Student: The target is UPF0102 protein C8P68_101154, from Bacteroidota. Its sequence is: MPAHIELGKRGEQLARTHLEATGYEILDQNWTHAKAEIDIIAYKNGVIIFIEVKSRSYNYFGEPEDFVDRRKQRLLARAADEYIYLMNHQGEVRFDIVSVLFASDDSHKLKHIEDAFWPQPE

The starting design is a 94-residue minibinder: MSAEEVKAEIDELIERLENVLEEVKDDPNKKDVRENVRAAIKFLKEFKGRINEDILDGTKNAIYQILYVLLGDDGFKNYDDFARHYFGELYRRR

The predicted pose of the binder on its target:
């Protein structure tokens, strides 16, 4: 039986389920501006939260180059600024990571890291 | 922070995790802890060999976040609590 799972899509679904279960309102998913995509945008207690979902497995955690991508960070910051402008949001914002680790038996572990990164537009 | 400084921090993390393995080596109730710590050590050794100056920004945070998903359990309130436990003085939020 093939157990090929598209980790990114499954990870985003698990992240959304976690966020809804822990009191976040989902505003958008896979929201795109210019060349950037924000995986999940949520709202809680007056704060807009931009969420990056990191899906990994025990046999592959990603390439080191994928951990620090300055161009992606700049584009992400600009996309977030556009979203804030479009929503006319005057409150705080936050950037979170939801990390999902898949085991070979298709079980998973999930950790939500609040205020995990701080992208700069320049 | 230089690539050599990051590699030195990784070496310290490996040493701390190897000490955890020694502490739990004979505990039959800690098999999953041993497995996850071994996976964390393997990850750190492989990652260290691929570090260079071009990828240093954010690398330490990514390492800690991966270790959090591997080693974190319900005994920690959050990521910061976990990171202080395993990394102590090495830990920086920003």
């Amino acid at each position: 039986m093939p157990a090929h799972i598209e980790l990114g899509k499954r990870g985003e679904q698990l992240a959304r389920t976690h966020l809804e279960a822990t009191g976040y309102e989902i505003l958008d998913q896979n929201w795109t501006h210019a060349k950037a995509e924000i995986d999940i945008i949520a709202y809680k207690n007056g704060v807009i939260i931009f969420i990056e979902v990191k899906s990994r497995s025990y046999n592959y955690f990603g390439e080191p180059e994928d951990f620090v991508d300055r161009r992606k960070q700049r584009l992400l910051a600009r996309a977030a600024d556009e979203y804030i402008y479009l929503m006319n949001h005057q409150g705080e914002v936050r950037f979170d990571i939801v990390s999902v680790l898949f085991a070979s038996d298709d079980s998973h572990k999930l950790k939500h890291i609040e205020d995990a990164f701080w992208p700069q537009p320049e | 922070m230089s690539a050599e400084e990051v590699k030195a921090e990784i070496d310290e993390l490996i040493e701390r995790l190897e000490n955890v393995l020694e502490e739990v080596k004979d505990d039959p109730n800690k098999k999953d802890v041993r497995e996850n710590v071994r996976a964390a050590i393997k990850f750190l050794k492989e990652f260290k060999g691929r570090i260079n100056e071009d990828i240093l920004d954010g690398t330490k945070n990514a390492i800690y976040q991966i270790l959090y998903v591997l080693l974190g359990d319900d005994g920690f309130k959050n990521y910061d609590d976990f990171a202080r436990h395993y990394f102590g003085e090495l830990y920086r939020r920003r």

Where does it sit?

Tutor: Mainly through its second and third helices, it covers a target surface made of strands, loops and a short helical stretch. Every structure and outcome here comes from computational prediction, with no laboratory measurement behind it. Each candidate is compared with the parent, the best design so far.

Student: What does R to H at position 50, in helix 2, do?

Tutor: It underperforms badly in silico. The arginine forms a salt bridge with target E63 and rests against P64, whereas the candidate has no reliable placement. Histidine, shorter and mostly neutral, probably cannot maintain that charge pair.

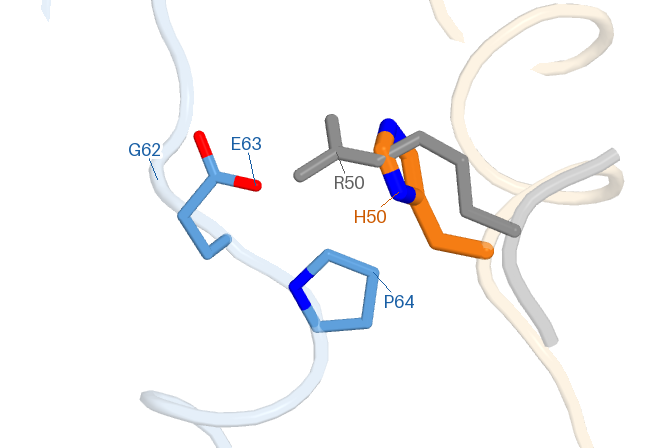
R to H at position 50 near target E63 and P64, with the old side chain gray, the new one orange and target residues blue. Only one of the repeated predictions is pictured each time, with dashes for its possible hydrogen bonds; the description keeps to bonds found in a majority of the models.

Student: And F to M at position 47, in the same helix?

Tutor: This outperforms the parent and replaces it. Both side chains lie against target P64 and F67, so the contacts alone don't explain the gain. Flexible methionine may simply fit more comfortably.

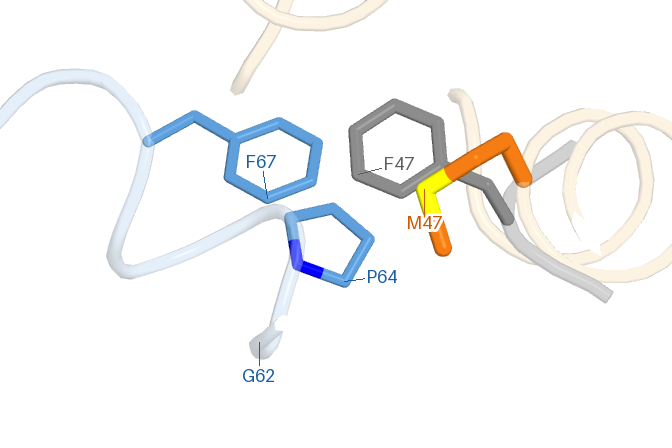
F to M at position 47, beside target P64 and F67.

Student: How about G to V at position 58, in helix 3?

Tutor: It underperforms by a wide margin. Glycine only grazes target V68, and with valine the docking becomes uncertain. Valine branches right beside the backbone, which may strain the helix or crowd the interface.

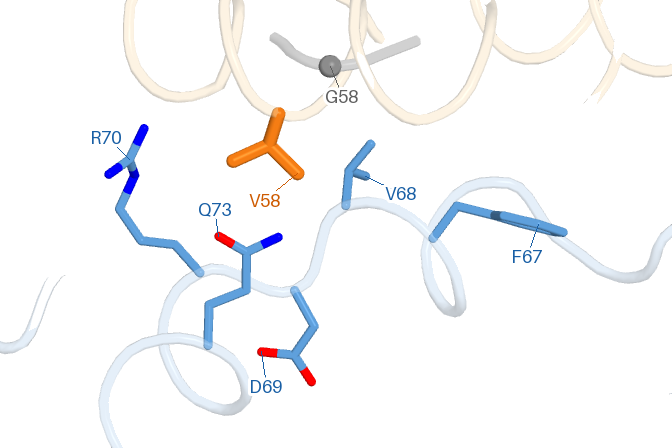
G to V at position 58, near target F67, V68 and D69.

Student: What happens with L to R at position 70, further along helix 3?

Tutor: The candidate underperforms. Leucine touches target Y58, F61 and L101, with a backbone hydrogen bond to K109. Arginine keeps target F61 and L101 and hydrogen bonds to the backbone of Y58 and Y60, but loses the Y58 packing and the K109 bond. Contacts also shift elsewhere. A charge seems poorly suited to this hydrophobic patch.

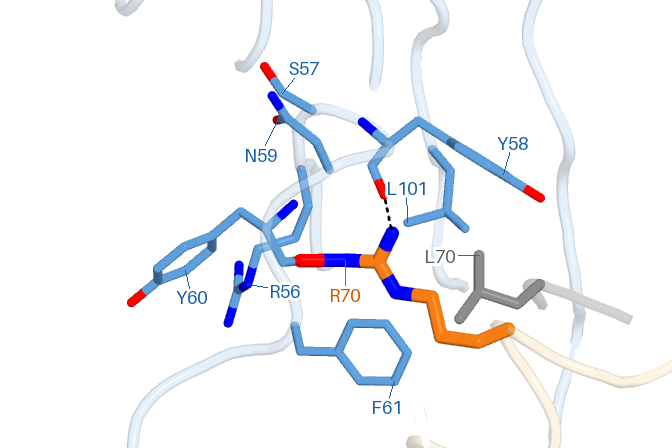
L to R at position 70, among target Y58, Y60, F61 and L101.

Student: And Q to L at position 65, also in helix 3?

Tutor: It underperforms severely. Glutamine leans on target I113, but the leucine candidate finds no convincing arrangement. Despite that hydrophobic neighbor, the polar amide may matter.

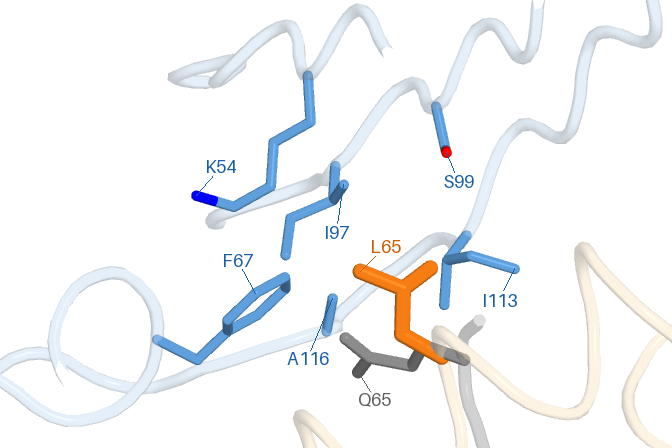
Q to L at position 65, near target I97, S99 and I113.

Student: What about G to T at position 58?

Tutor: Threonine underperforms the parent. It makes fuller contact with target V68 than glycine does, but binder I55 loses target E65. Like valine, it branches near the backbone, which may cost more than the added contact supplies.

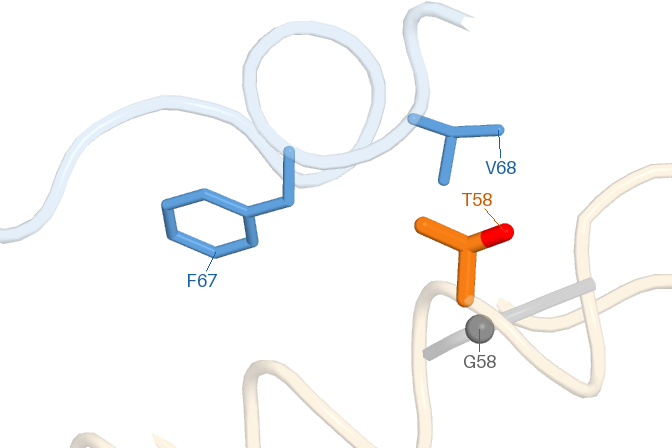
G to T at position 58, beside target F67 and V68.

Student: How does A to E at position 62, in helix 3, fare?

Tutor: It comes out about level, so the parent stays. Glutamate keeps alanine's contact with target F67 and adds salt bridges to K54 and R56, while binder I66 loses target F67. That loss, or the cost of stripping water from the charges, may cancel the benefit.

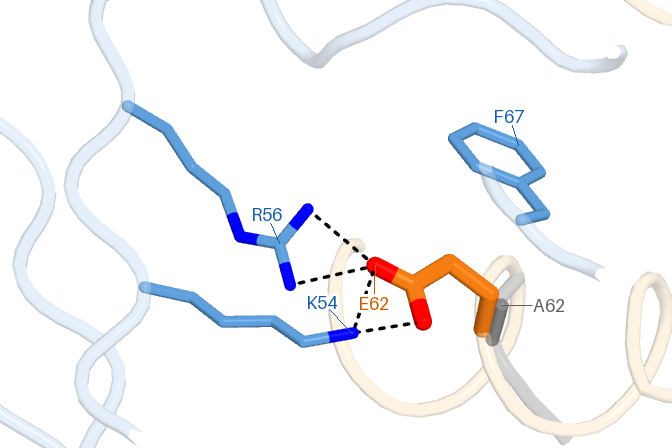
A to E at position 62, with target K54, R56 and F67.

Student: And Q to R at position 65?

Tutor: This substitution underperforms heavily. Glutamine's contact with target I113 gives way to an unresolved placement. Arginine's length and positive charge may both be awkward on a surface bearing basic residues.

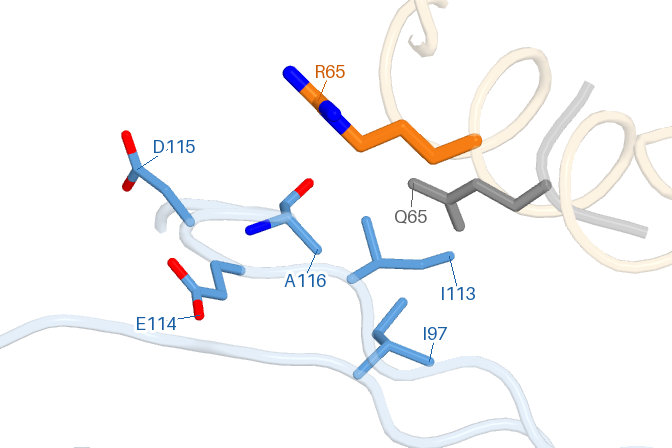
Q to R at position 65, near target I97, I113 and D115.

Student: What comes of L to F at position 70?

Tutor: It underperforms in silico. The ring retains leucine's contacts with target Y58, F61, L101 and K109, yet binder I55 loses target P64 and E65. Extra bulk here may disturb the fit further along the interface.

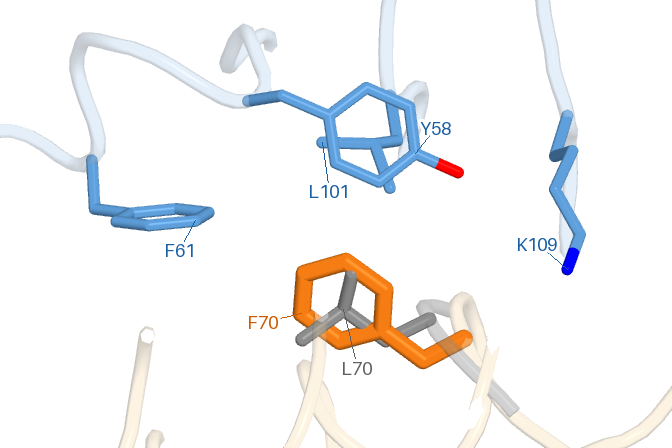
L to F at position 70, among target Y58, F61, L101 and K109.

Student: What about I to E at position 66, in helix 3?

Tutor: That falls far below the parent. Isoleucine nestles among target R56, F61 and F67, while glutamate keeps only F61, and binder L70 also loses target Y58. Burying a carboxylate beside aromatic rings is probably costly, and no salt bridge to target R56 appears in compensation.

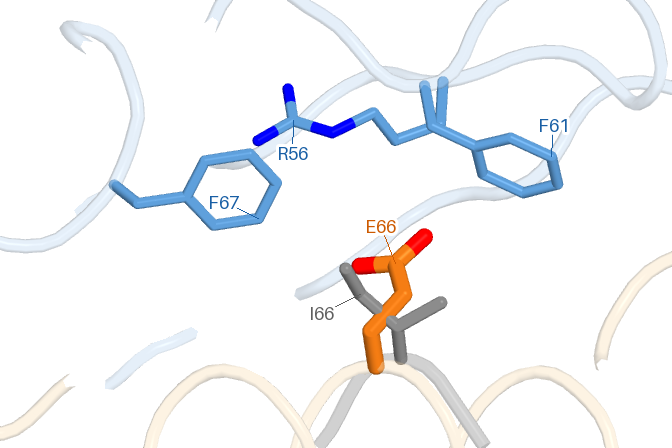
I to E at position 66, with target R56, F61 and F67.

Student: And Q to F at position 65?

Tutor: It underperforms sharply, leaving no trustworthy structure to compare with glutamine's contact on target I113. With aliphatic, charged and aromatic replacements all faring poorly, the position seems to need glutamine's combination of size and neutral polarity.

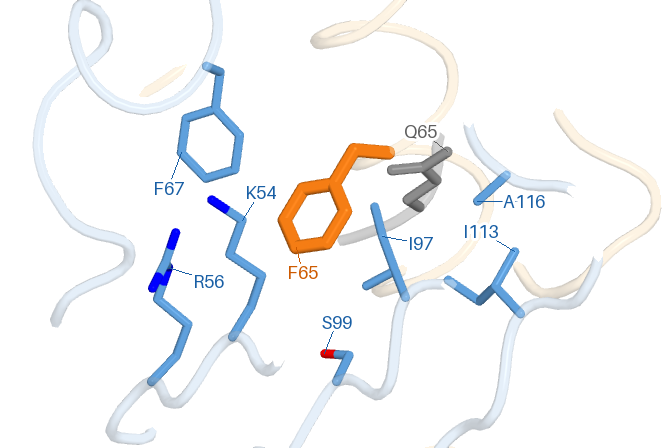
Q to F at position 65, near target R56, I97 and I113.

Student: How does F to L at position 43, in helix 2, compare?

Tutor: The candidate greatly underperforms. Phenylalanine sits against target F61, and with leucine the binder cannot be placed reliably. The broad aromatic ring may provide packing that a smaller hydrophobic group cannot.

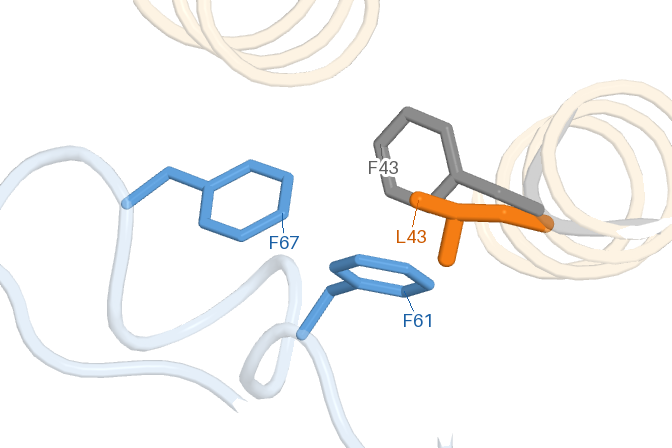
F to L at position 43, beside target F61 and F67.

Student: And I to M at position 63, in helix 3?

Tutor: Methionine underperforms here. Neither residue touches the target consistently, so the contacts offer no explanation. The binder's own packing might be affected.

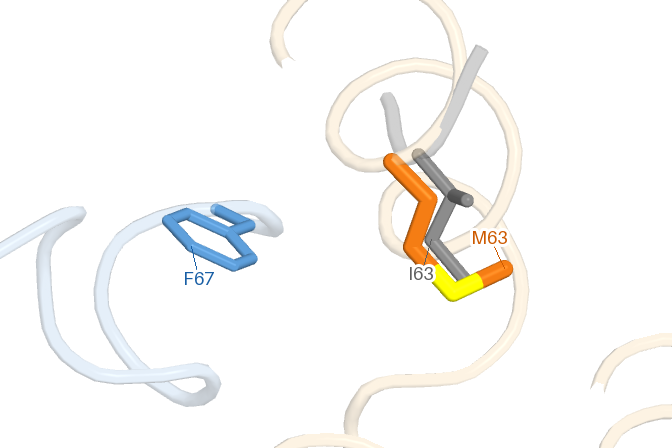
I to M at position 63, with target F67.

Student: What does D to Y at position 74, in a loop, do?

Tutor: It roughly matches the parent and is not kept. Aspartate has no stable target partner, and tyrosine merely brushes target K109. Binder D73 gains a salt bridge to target K111, but losses elsewhere, including binder V69's backbone hydrogen bond to target K109, may offset it.

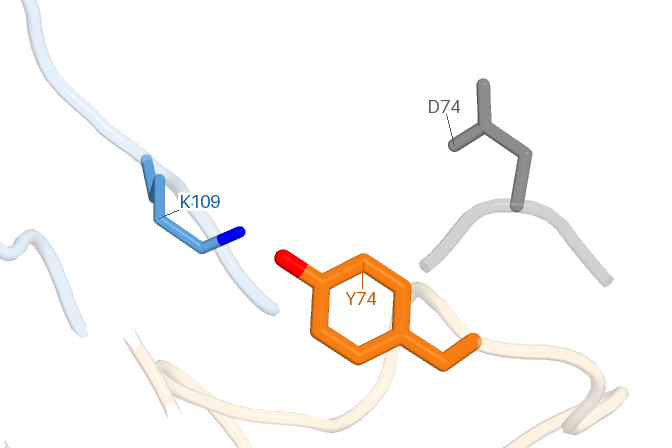
D to Y at position 74, near target K109.

Student: How about G to F at position 58?

Tutor: It outperforms by a large margin in silico and becomes the parent. Where glycine hardly reaches target V68, the ring contacts F67, V68 and Q73. The binder shifts, its D32 and N36 gaining hydrogen bonds to target Y58 and N59, respectively. Among the losses, its D57 gives up a salt bridge to target R70 and its M47 leaves target F67. Set against valine and threonine, this suggests that bulk is welcome if it branches further from the backbone.

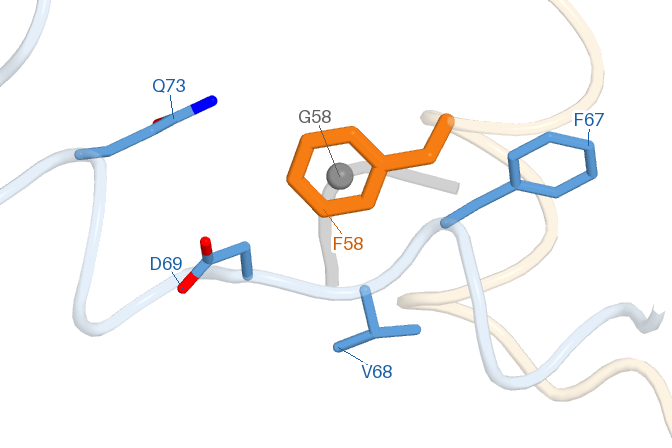
G to F at position 58, with target F67, V68 and Q73.

Student: And A to M at position 62?

Tutor: This outperforms the new parent and is carried forward. Alanine reaches only target F67, while methionine spans R56, F61 and F67. A long, uncharged chain plausibly fills the space without glutamate's burial cost, though those two substitutions are made in different parents.

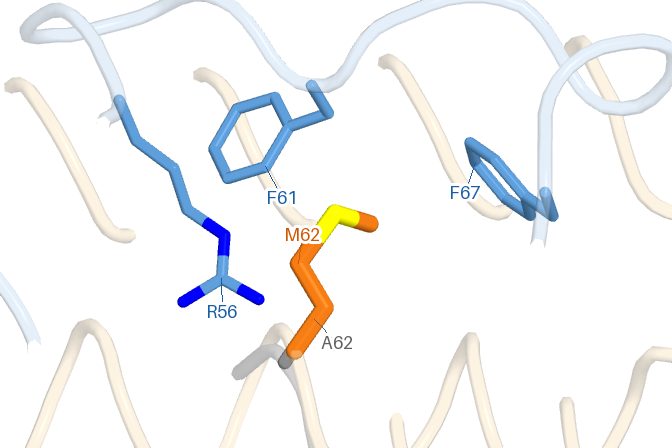
A to M at position 62, among target R56, F61 and F67.

Student: What about N to D at position 36, in helix 2?

Tutor: It underperforms drastically. Asparagine lies against target Y58 and hydrogen bonds with N59, including its backbone, whereas the candidate has no dependable docking. Aspartate is similar in shape, but its charged side chain cannot donate a hydrogen bond, which may be the problem.

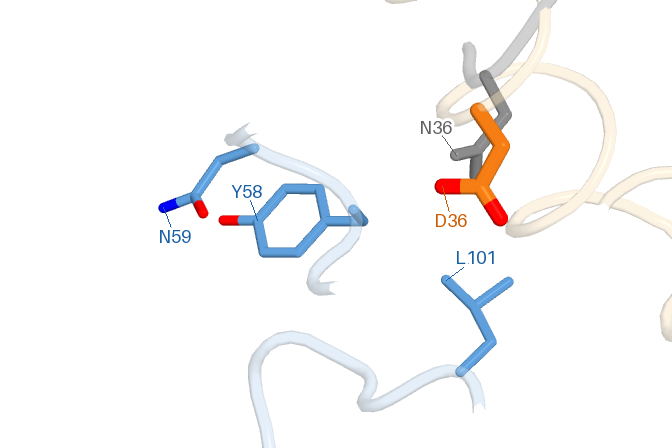
N to D at position 36, near target Y58, N59 and L101.

Student: Which design is best overall?

Tutor: The one combining F to M at position 47, G to F at position 58 and A to M at position 62. It far outperforms the starting design in silico, and its interface is predicted with confidence.

Its sequence is: MSAEEVKAEIDELIERLENVLEEVKDDPNKKDVRENVRAAIKFLKEMKGRINEDILDFTKNMIYQILYVLLGDDGFKNYDDFARHYFGELYRRR

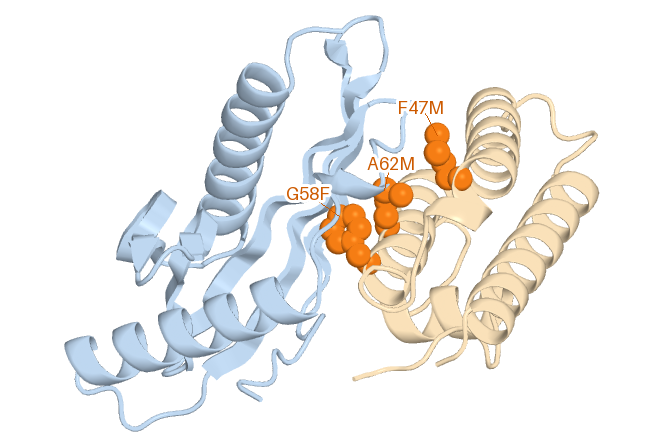
The final complex, with the target pale blue, the binder pale orange and the substituted side chains as orange spheres.

Student: So what does this target want from a binder?

Tutor: The predictions favor hydrophobic cover over target F61 and F67, from aromatic binder residues at 43 and 58, methionine at 62 and isoleucine at 66. On either side, they favor binder M47 against target P64 and binder L70 against target Y58 and L101.

They also favor keeping particular polar residues. In the final model, binder N36 hydrogen bonds to target N59, and binder R50 pairs with target E63 and E65. Binder Q65 hydrogen bonds to target R56 while touching I97 and I113.

They disfavor branching near the backbone at binder position 58, negative charge at 36 or 66, arginine or phenylalanine at 70, and the replacements tried at 43, 50, 63 and 65. Added salt bridges alone do not assure better predicted binding.